Substitutions in an antibody Fv against a Thalassospira DUF4404 protein

The surface this antibody covers is built around one helix near the target's C-terminus, where alanine, glycine and leucine form a low, nonpolar patch bordered by lysines and an aspartate. The covered area extends onto the end of the chain and a neighboring loop. The target is a DUF4404 domain-containing protein from Thalassospira, and the binder is an Fv made of heavy and light variable domains. Every structure and binding effect described here is a prediction, with no measurement behind it.

Target sequence: MSDLTNMIAAAIEAFNTIDAKYQMADINTQAKLSDTRNQAATALVKLRDKQLEQDTSINEADIAEMDQLTAQIKNGAALQKDFADFLGILAKYVAV

Starting Fv: VH: EVQLVESGGGLVQPGGSLRLSCAASGFTDDIYFIHWVRQSPGKGLEWVARIIPLSDSTRYADSVKGRFTISADTSKNTAYLQMNSLRAEDTAIYYCSRNTVMTGQAMDYWGQGTLVTVSS VL: DIQMTQSPILLSASVGDRVTITCRASQDIGNQLAWYQQRTNGSPRLLIYSASNLHSGVPSRFSGSRSGTDFTLTISSLQPEDIADYYCQQTYSYPFTFGAGTKVEIK

The predicted pose of the binder on its target:
């Protein structure tokens, strides 16, 4: 599989893990973080769209960092921190 | 208007310590990155460290790892660079800079810089 | 670390000239390259991000392009206020390394 395909898979898993925590949060937390969640979702969509462009170079270290983030999320890291770290990894590749 | 103002530079002997501050104002994004970048005649521009203040996620250049600590206090809109075990090669102008997720990892605003001189 | 080899070191040109500065990465970095301007006694200012995107407020005479690992900053018509040092930076892999710089002057 290409590095882009591997990054997209890692990013989908990380986003779904964060979003599951978001959906379980109270209504005030959801309202506070809704724009941040939308940025993360948009970043994922834009990353998937790069499969159509064929000139995307993914740094393999960023794939490993995304996998590490998924492990951190499952260990109860703060939701706002999770979205910030997710966007921090993707910021090289997409603008949201 | 986005502004970054560095302070805390000065003259220090080898092995000494300094703490630099980067006071930020005018930011509208919750998610942003603060970098320290230094500039010297011998090495030119050199990236030093980065923090994501919202998450406290940090990265360091190998040349400073273990000696420098980047941190942030979001209640004061200020980032810090604690520099320990200073060496002559750490002599430089230190800039803080930022980016958001809008410009990739390119640093869209920079402070004026603060001079650090490490000399015996 | 990724080395960024910038050329020329010094560029002398006349007002109105088209000037070109190049930067070569030591490995593939995709589009992960920024260009900065630094005037005498000033701080770096972002011109171009992601190889070819013009930053807000930067004059349209500035442009960036990529061919493989070779990156080019172009000033279509040099102005007196463009006297500065110019730096490329890769943003692909930590540490984010810079080129050595190009001094642009008016002859």
């Amino acid at each position: 599989m290409s590095d882009l395909t591997n990054m997209i898979a890692a990013a989908i898993e990380a986003f779904n893990t964060i979003d599951a925590k978001y959906q379980m949060a109270d209504i005030n937390t959801q309202a506070k973080l809704s724009d941040t969640r939308n940025q993360a979702a948009t970043a994922l969509v834009k990353l998937r769209d790069k499969q159509l462009e064929q000139d995307t170079s993914i740094n393999e270290a960023d794939i490993a960092e995304m996998d590490q983030l998924t492990a951190q999320i499952k260990n109860g890291a703060a939701l706002q921190k999770d979205f910030a770290d997710f966007l921090g990894i993707l910021a090289k590749y997409v603008a949201v | 208007e986005v502004q970054l103002v560095e302070s805390g530079g000065g003259l220090v002997q080898p092995g000494g310590s300094l703490r630099l501050s980067c006071a930020a104002s005018g930011f509208t994004d919750d998610i942003y990155f603060i970098h320290w970048v230094r500039q010297s005649p011998g090495k030119g521009l050199e990236w030093v460290a980065r923090i994501i203040p919202l998450s406290d996620s940090t990265r360091y250049a190998d040349s400073v790892k273990g000696r420098f600590t980047i941190s942030a206090d979001t209640s004061k809109n200020t980032a810090y660079l604690q520099m320990n075990s200073l060496r002559a090669e750490d002599t430089a102008i230190y800039y803080c800079s930022r980016n958001t997720v809008m410009t990739g990892q390119a640093m869209d605003y920079w402070g004026q810089g603060t001079l650090v001189t490490v000399s015996s | 670390d990724i080395q960024m080899t910038q050329s020329p070191i010094l560029l002398s040109a006349s007002v109105g000239d088209r000037v070109t500065i190049t930067c070569r990465a030591s490995q593939d970095i995709g589009n992960q390259l920024a260009w900065y301007q630094q005037r005498t006694n000033g701080s770096p200012r972002l011109l171009i991000y992601s190889a070819s995107n013009l930053h807000s407020g930067v004059p349209s005479r500035f442009s960036g392009s990529r061919s493989g690992t070779d990156f080019t900053l172009t000033i279509s018509s040099l102005q007196p206020e463009d006297i500065a040092d110019y730096y490329c930076q890769q943003t692909y892999s930590y540490p984010f390394t810079f080129g050595a710089g190009t001094k642009v002057e008016i002859k």

Residues are numbered sequentially along each chain, not by an antibody numbering scheme. In the starting model, heavy I31, F33, L54 and V101 lie along the helix over target Q80, A84, L87, G88 and A91. Heavy S55 hydrogen-bonds to target D85, and heavy R59 forms a salt bridge with target E65. The light chain meets the target loop from S57 to N59, and both chains gather around target K92. Each design is built on and compared with the current lead, which at first is the starting Fv.

1. Light Y92→R, in CDR-L3, is computed to be unfavorable. The tyrosine lies against target S57, I58 and N59 and hydrogen-bonds to that loop's backbone, while its own backbone bonds to target N59 and K92. With arginine, the model finds no reliable binding arrangement. A flexible, charged side chain is probably a poor replacement for the flat ring.

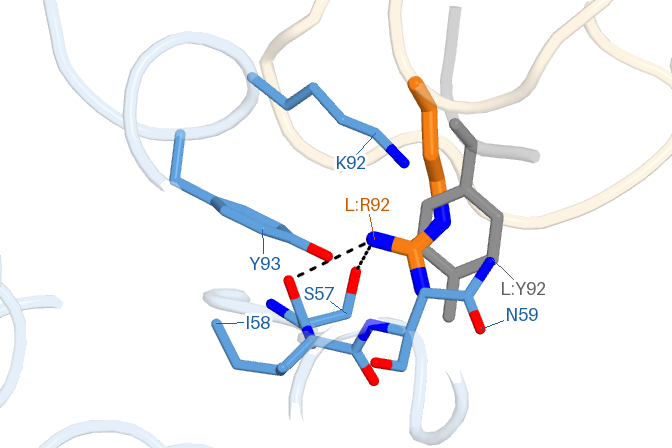
Light Y92→R, with the old side chain in gray, the new one in orange, and target S57, I58, N59, K92 and Y93 in blue. Dashes in these pictures mark polar contacts in a single prediction; the discussion ignores those that don't recur across predictions.

2. Light Y92→L is computed to be roughly neutral, and the current lead stays. Leucine gives up the contacts with target S57 and I58, rests against target N59 and Y93, and keeps the backbone bond to target K92. New hydrogen bonds join the light G30 backbone to target S57 and light S93 to target N59, which may offset the losses.

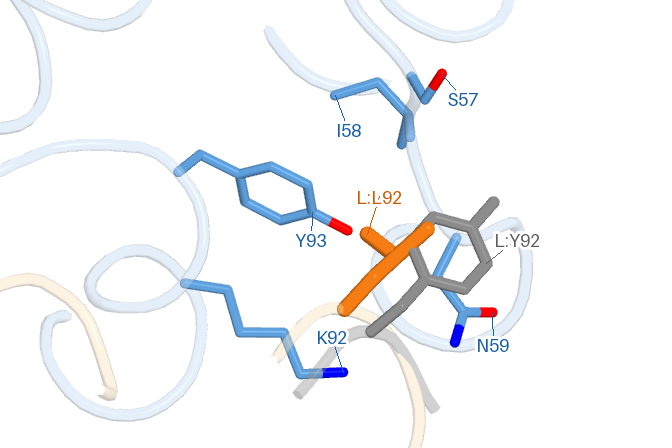
Light Y92→L beside target S57, I58, N59, K92 and Y93.

3. Heavy I52→S, in CDR-H2, is expected to hurt badly. The isoleucine only grazes target A84, D85 and G88, yet the serine variant cannot be placed on the target with confidence. Such light contacts do not explain so large an effect. The isoleucine may instead support the binder residues around it.

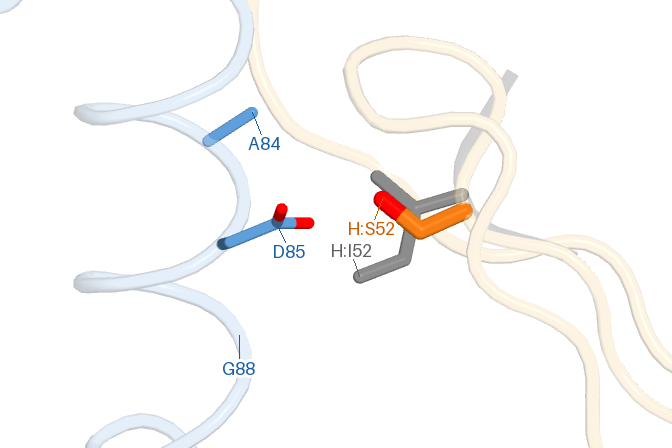
Heavy I52→S, overlaid on the current lead's pose, near target A84, D85 and G88.

4. The pair heavy L54→E + light Y92→R is computed to be strongly unfavorable. Heavy L54, in CDR-H2, normally rests on target Q80 and A84, and no dependable complex emerges for this variant. The drop exceeds that for the arginine alone, which suggests an added cost from putting a carboxylate against a partly nonpolar surface.

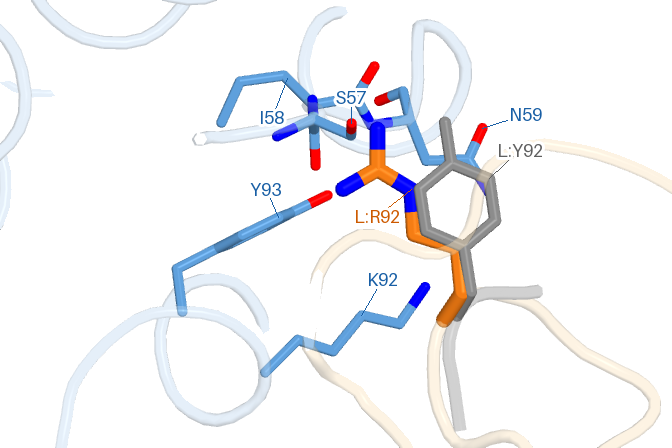
Light Y92→R from this pair, superimposed on the current lead's pose, with target S57, I58, N59, K92 and Y93.

5. In CDR-H1, heavy F33→Y is expected to hurt severely. The phenylalanine covers target G88 and A91, whose small size lets a ring come close to the helix. Adding just a hydroxyl leaves the binding mode uncertain, plausibly because that group finds neither room nor a hydrogen-bond partner.

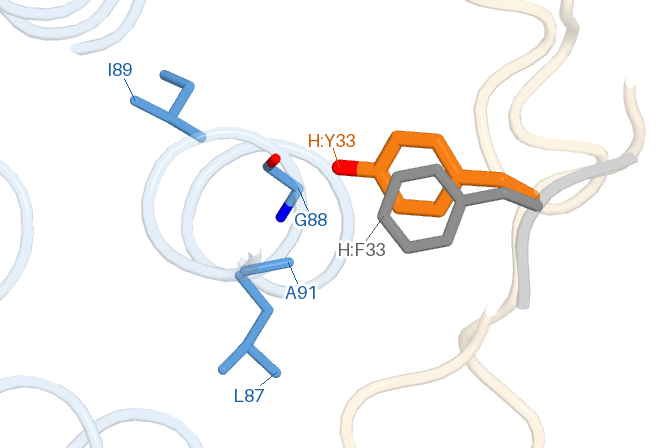
Heavy F33→Y, placed on the current lead's pose, against target L87, G88, I89 and A91.

6. Together, heavy F33→Y + light T91→A are computed to be highly unfavorable. Light T91, in CDR-L3, makes only glancing contact with target K92, and the variant again has no trustworthy placement. The tyrosine alone does similar damage, so the alanine offers no evident rescue and its own effect is unknown.

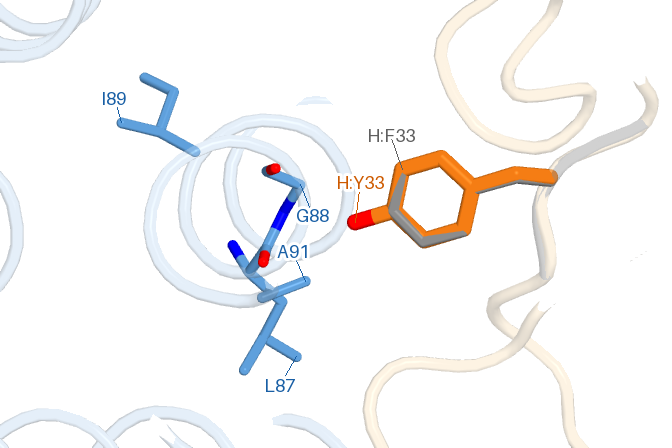
Heavy F33→Y from this pair, overlaid on the current lead's pose, with target L87, G88, I89 and A91.

7. Light F96→Y, in CDR-L3, is expected to make little difference and is not kept. The phenylalanine sits against target K92, whereas tyrosine only brushes it. The position appears to tolerate a hydroxyl on its ring without profiting from it.

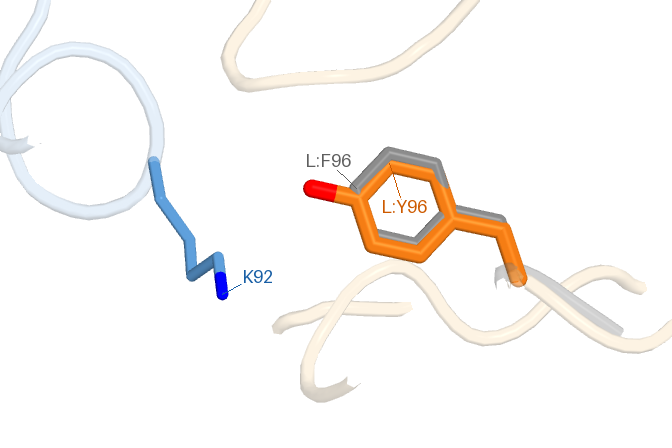
Light F96→Y next to target K92.

8. Heavy I52→V is computed to be very unfavorable. Valine keeps the branching and nonpolar character of isoleucine and is just one carbon smaller, but the model no longer settles on a complex. The faint original contacts with target A84, D85 and G88 give no clear reason, though greasiness alone is evidently not enough here.

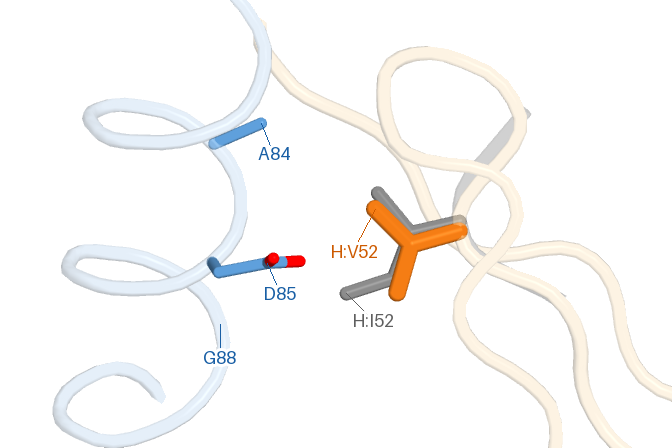
Heavy I52→V, set onto the current lead's pose, facing target A84, D85 and G88.

9. Combining heavy I52→F + light Y92→L is expected to hurt greatly. No credible pose remains from which to read new contacts. Since the leucine is about neutral alone, suspicion falls on the phenylalanine, whose ring may not fit the space that isoleucine occupies over target A84 and G88.

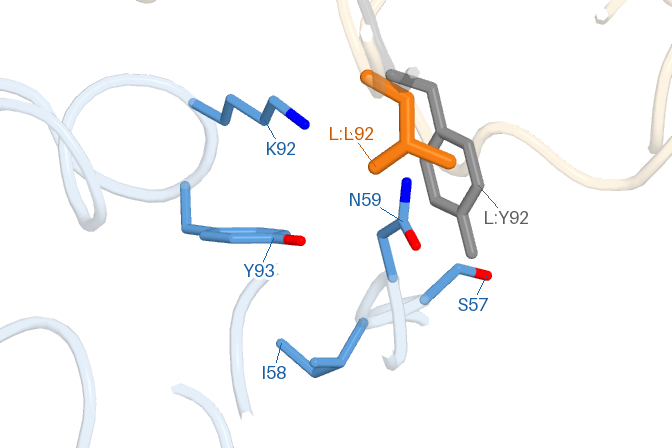
Light Y92→L from this pair, laid over the current lead's pose, with target S57, I58, N59, K92 and Y93.

10. Light F96→L is computed to be sharply unfavorable. It removes the ring that lies against target K92, and the Fv's placement becomes unreliable. As tyrosine is tolerated here, the position probably needs an aromatic ring, either to support the lysine's side chain or to shape the junction between the heavy and light domains.

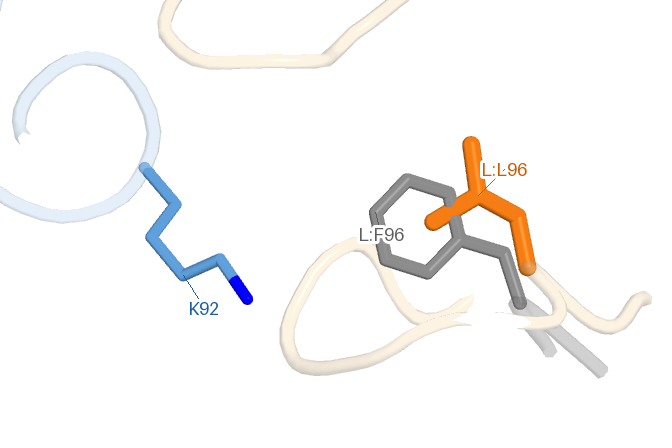
Light F96→L beside target K92.

11. Heavy I31→F, in CDR-H1, is expected to help, and this design becomes the current lead. Isoleucine contacts target A84 and L87, and phenylalanine keeps both while also reaching target G88. Glycine leaves the helix backbone exposed, so a broad ring likely covers this shallow nonpolar patch more completely.

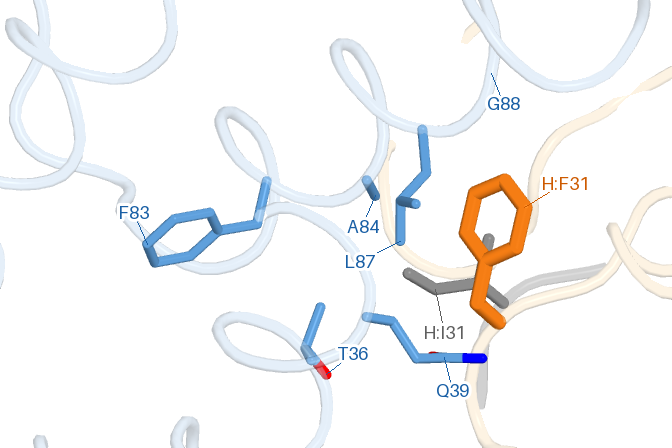
Heavy I31→F among target T36, Q39, F83, A84, L87 and G88.

12. Light Y92→F is computed to be favorable and joins heavy F31 in the current lead. The ring still lies along target S57, I58 and N59, and the backbone bonds to target N59 and K92 persist. The hydroxyl's bond to the backbone of target I58 is gone. That bond may not have repaid the cost of taking the hydroxyl out of water.

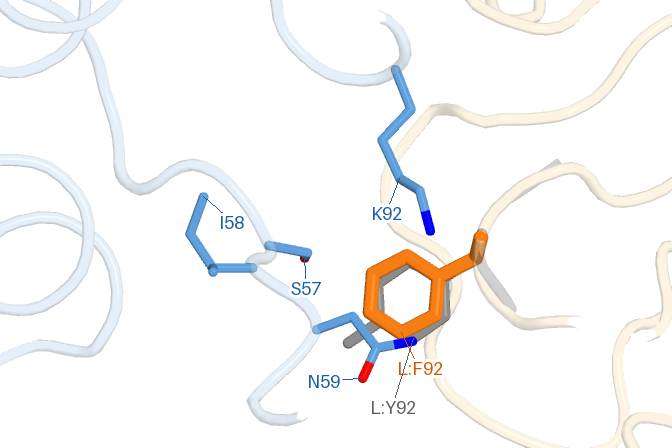
Light Y92→F alongside target S57, I58, N59 and K92.

13. Heavy F33→Q is expected to hurt. Glutamine only skims target G88 and A91, which the ring covers well, and the current lead's hydrogen bond from the heavy L54 backbone to target Q80 also disappears. As with tyrosine, added polarity seems ill suited to this spot, and the disturbance appears to spread into CDR-H2.

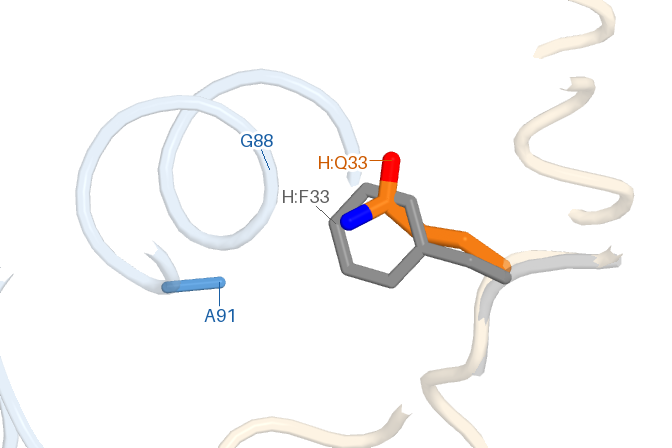
Heavy F33→Q over target G88 and A91.

14. Heavy L54→F is computed to be strongly unfavorable. The backbone hydrogen bond to target Q80 survives, but the side-chain packing against target Q80 and A84 is lost. The larger, rigid ring apparently cannot settle where the branched leucine does.

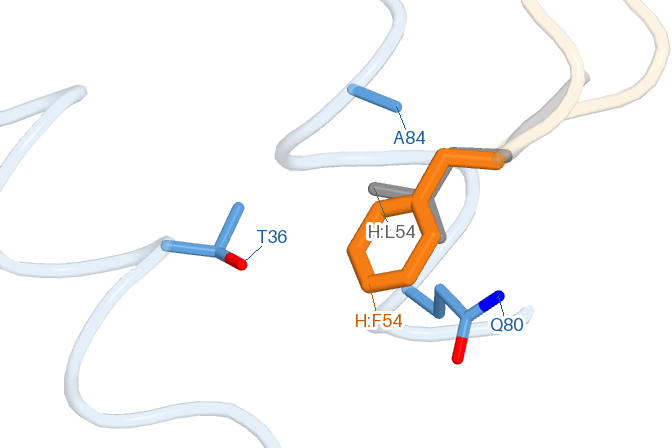
Heavy L54→F near target T36, Q80 and A84.

15. With heavy I52→T, the substitution is expected to hurt a great deal. Isoleucine lightly touches target A84 and G88 in the current lead, while threonine holds no consistent contact with the target. Serine, valine and threonine all fare poorly, which points to a need for isoleucine's particular size and shape, perhaps for packing within the binder.

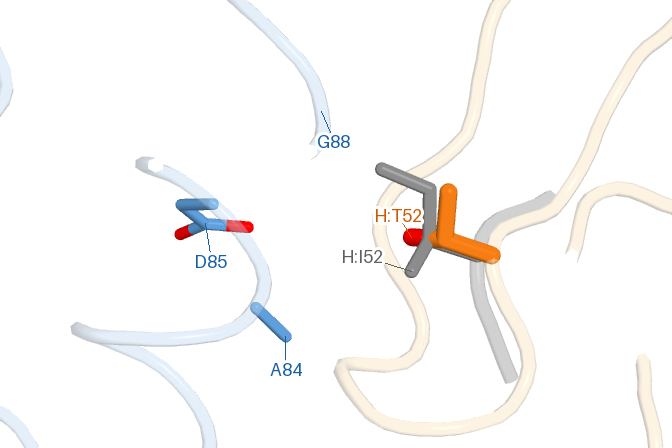
Heavy I52→T opposite target A84, D85 and G88.

16. Heavy F31→V + light G30→R is computed to be highly unfavorable. Valine removes the ring spanning target A84, L87 and G88, while arginine adds bulk and charge in CDR-L1, where glycine just reaches target S57. The resulting complex is too uncertain to interpret, and either substitution or both could be responsible.

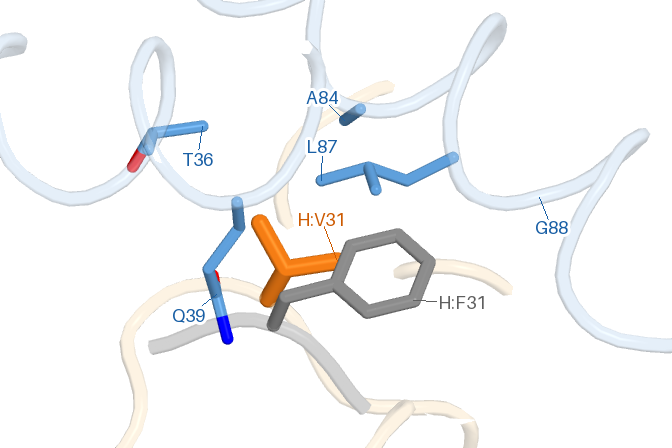
Heavy F31→V from this pair, with target T36, Q39, A84, L87 and G88.

17. The combination heavy F33→M + heavy S55→R is expected to hurt severely. Methionine replaces the ring over target G88 and A91. Arginine replaces a small CDR-H2 serine that touches target K81 and hydrogen-bonds to target D85. No convincing pose is found. Lost ring packing and a bulky positive group beside the lysine are both plausible causes, and this design cannot separate them.

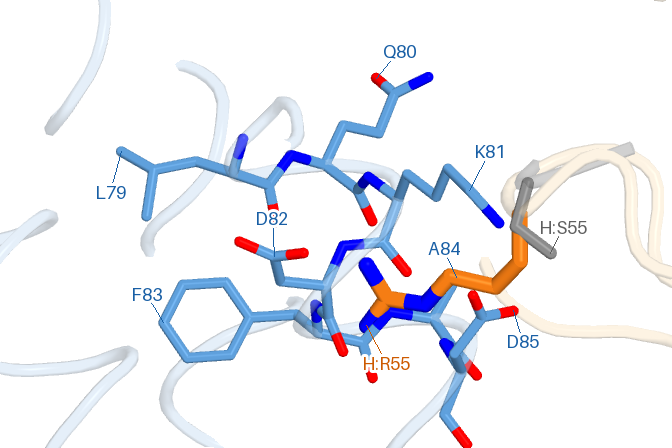
Heavy S55→R from this pair, overlaid on the current lead's pose, along target L79 to D85, including K81.

18. Heavy Q105→G + light Q32→L is computed to be favorable, and both are carried forward. In CDR-H3, heavy Q105 leans on target K92, which glycine hardly reaches. In CDR-L1, leucine gives up the glutamine's hydrogen bond to the backbone of target K92, but stays against that lysine and adds contact with target Y93. Wider nonpolar packing, less crowding around the lysine, or both may account for the gain, since neither substitution is tested alone.

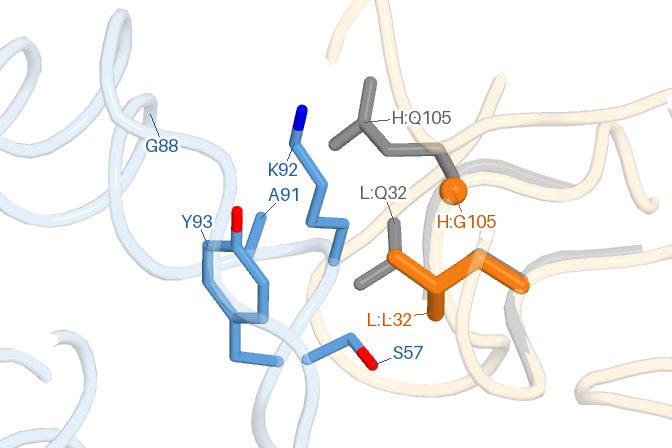
Light Q32→L and heavy Q105→G around target S57, G88, A91, K92 and Y93.

Design 18 is the best overall, carrying heavy I31→F + heavy Q105→G + light Q32→L + light Y92→F. Its predicted binding is far more favorable than that of the starting Fv, and its interface is modelled with confidence.

Final Fv: VH: EVQLVESGGGLVQPGGSLRLSCAASGFTDDFYFIHWVRQSPGKGLEWVARIIPLSDSTRYADSVKGRFTISADTSKNTAYLQMNSLRAEDTAIYYCSRNTVMTGGAMDYWGQGTLVTVSS VL: DIQMTQSPILLSASVGDRVTITCRASQDIGNLLAWYQQRTNGSPRLLIYSASNLHSGVPSRFSGSRSGTDFTLTISSLQPEDIADYYCQQTFSYPFTFGAGTKVEIK

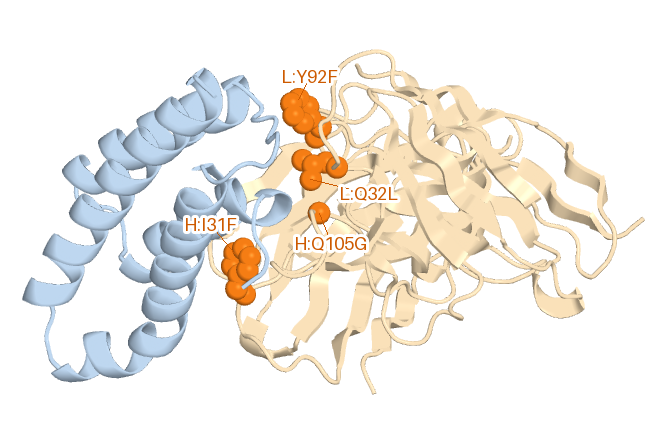
The whole final complex, with the target in pale blue, the binder in pale orange, and the side chains that differ from the start as orange spheres.

The predictions favor a binder that covers target A84, L87, G88 and A91 with closely fitting nonpolar side chains. That means phenylalanine at heavy 31 and 33, leucine at heavy 54, and isoleucine at heavy 52, even though that residue scarcely meets the target. Heavy V101 continues this cover to target V96. On the light chain, they favor phenylalanine at 92 against the target's S57 to N59 loop and an aromatic ring at 96. Near target K92 and Y93, they prefer leucine at light 32 paired with glycine at heavy 105.

Polar contacts border this core in the final model. Heavy S55 and heavy S57 bond to target D85, heavy R59 pairs with target E65, light D28 bonds to target S57, and light S93 bonds to target N59, although none of these is tested individually. The predictions argue against added polarity at heavy 33, any of the tested replacements at heavy 52, phenylalanine at heavy 54, arginine at light 92 and leucine at light 96. Across this surface they appear to reward a close nonpolar fit, sometimes even at the price of a hydrogen bond.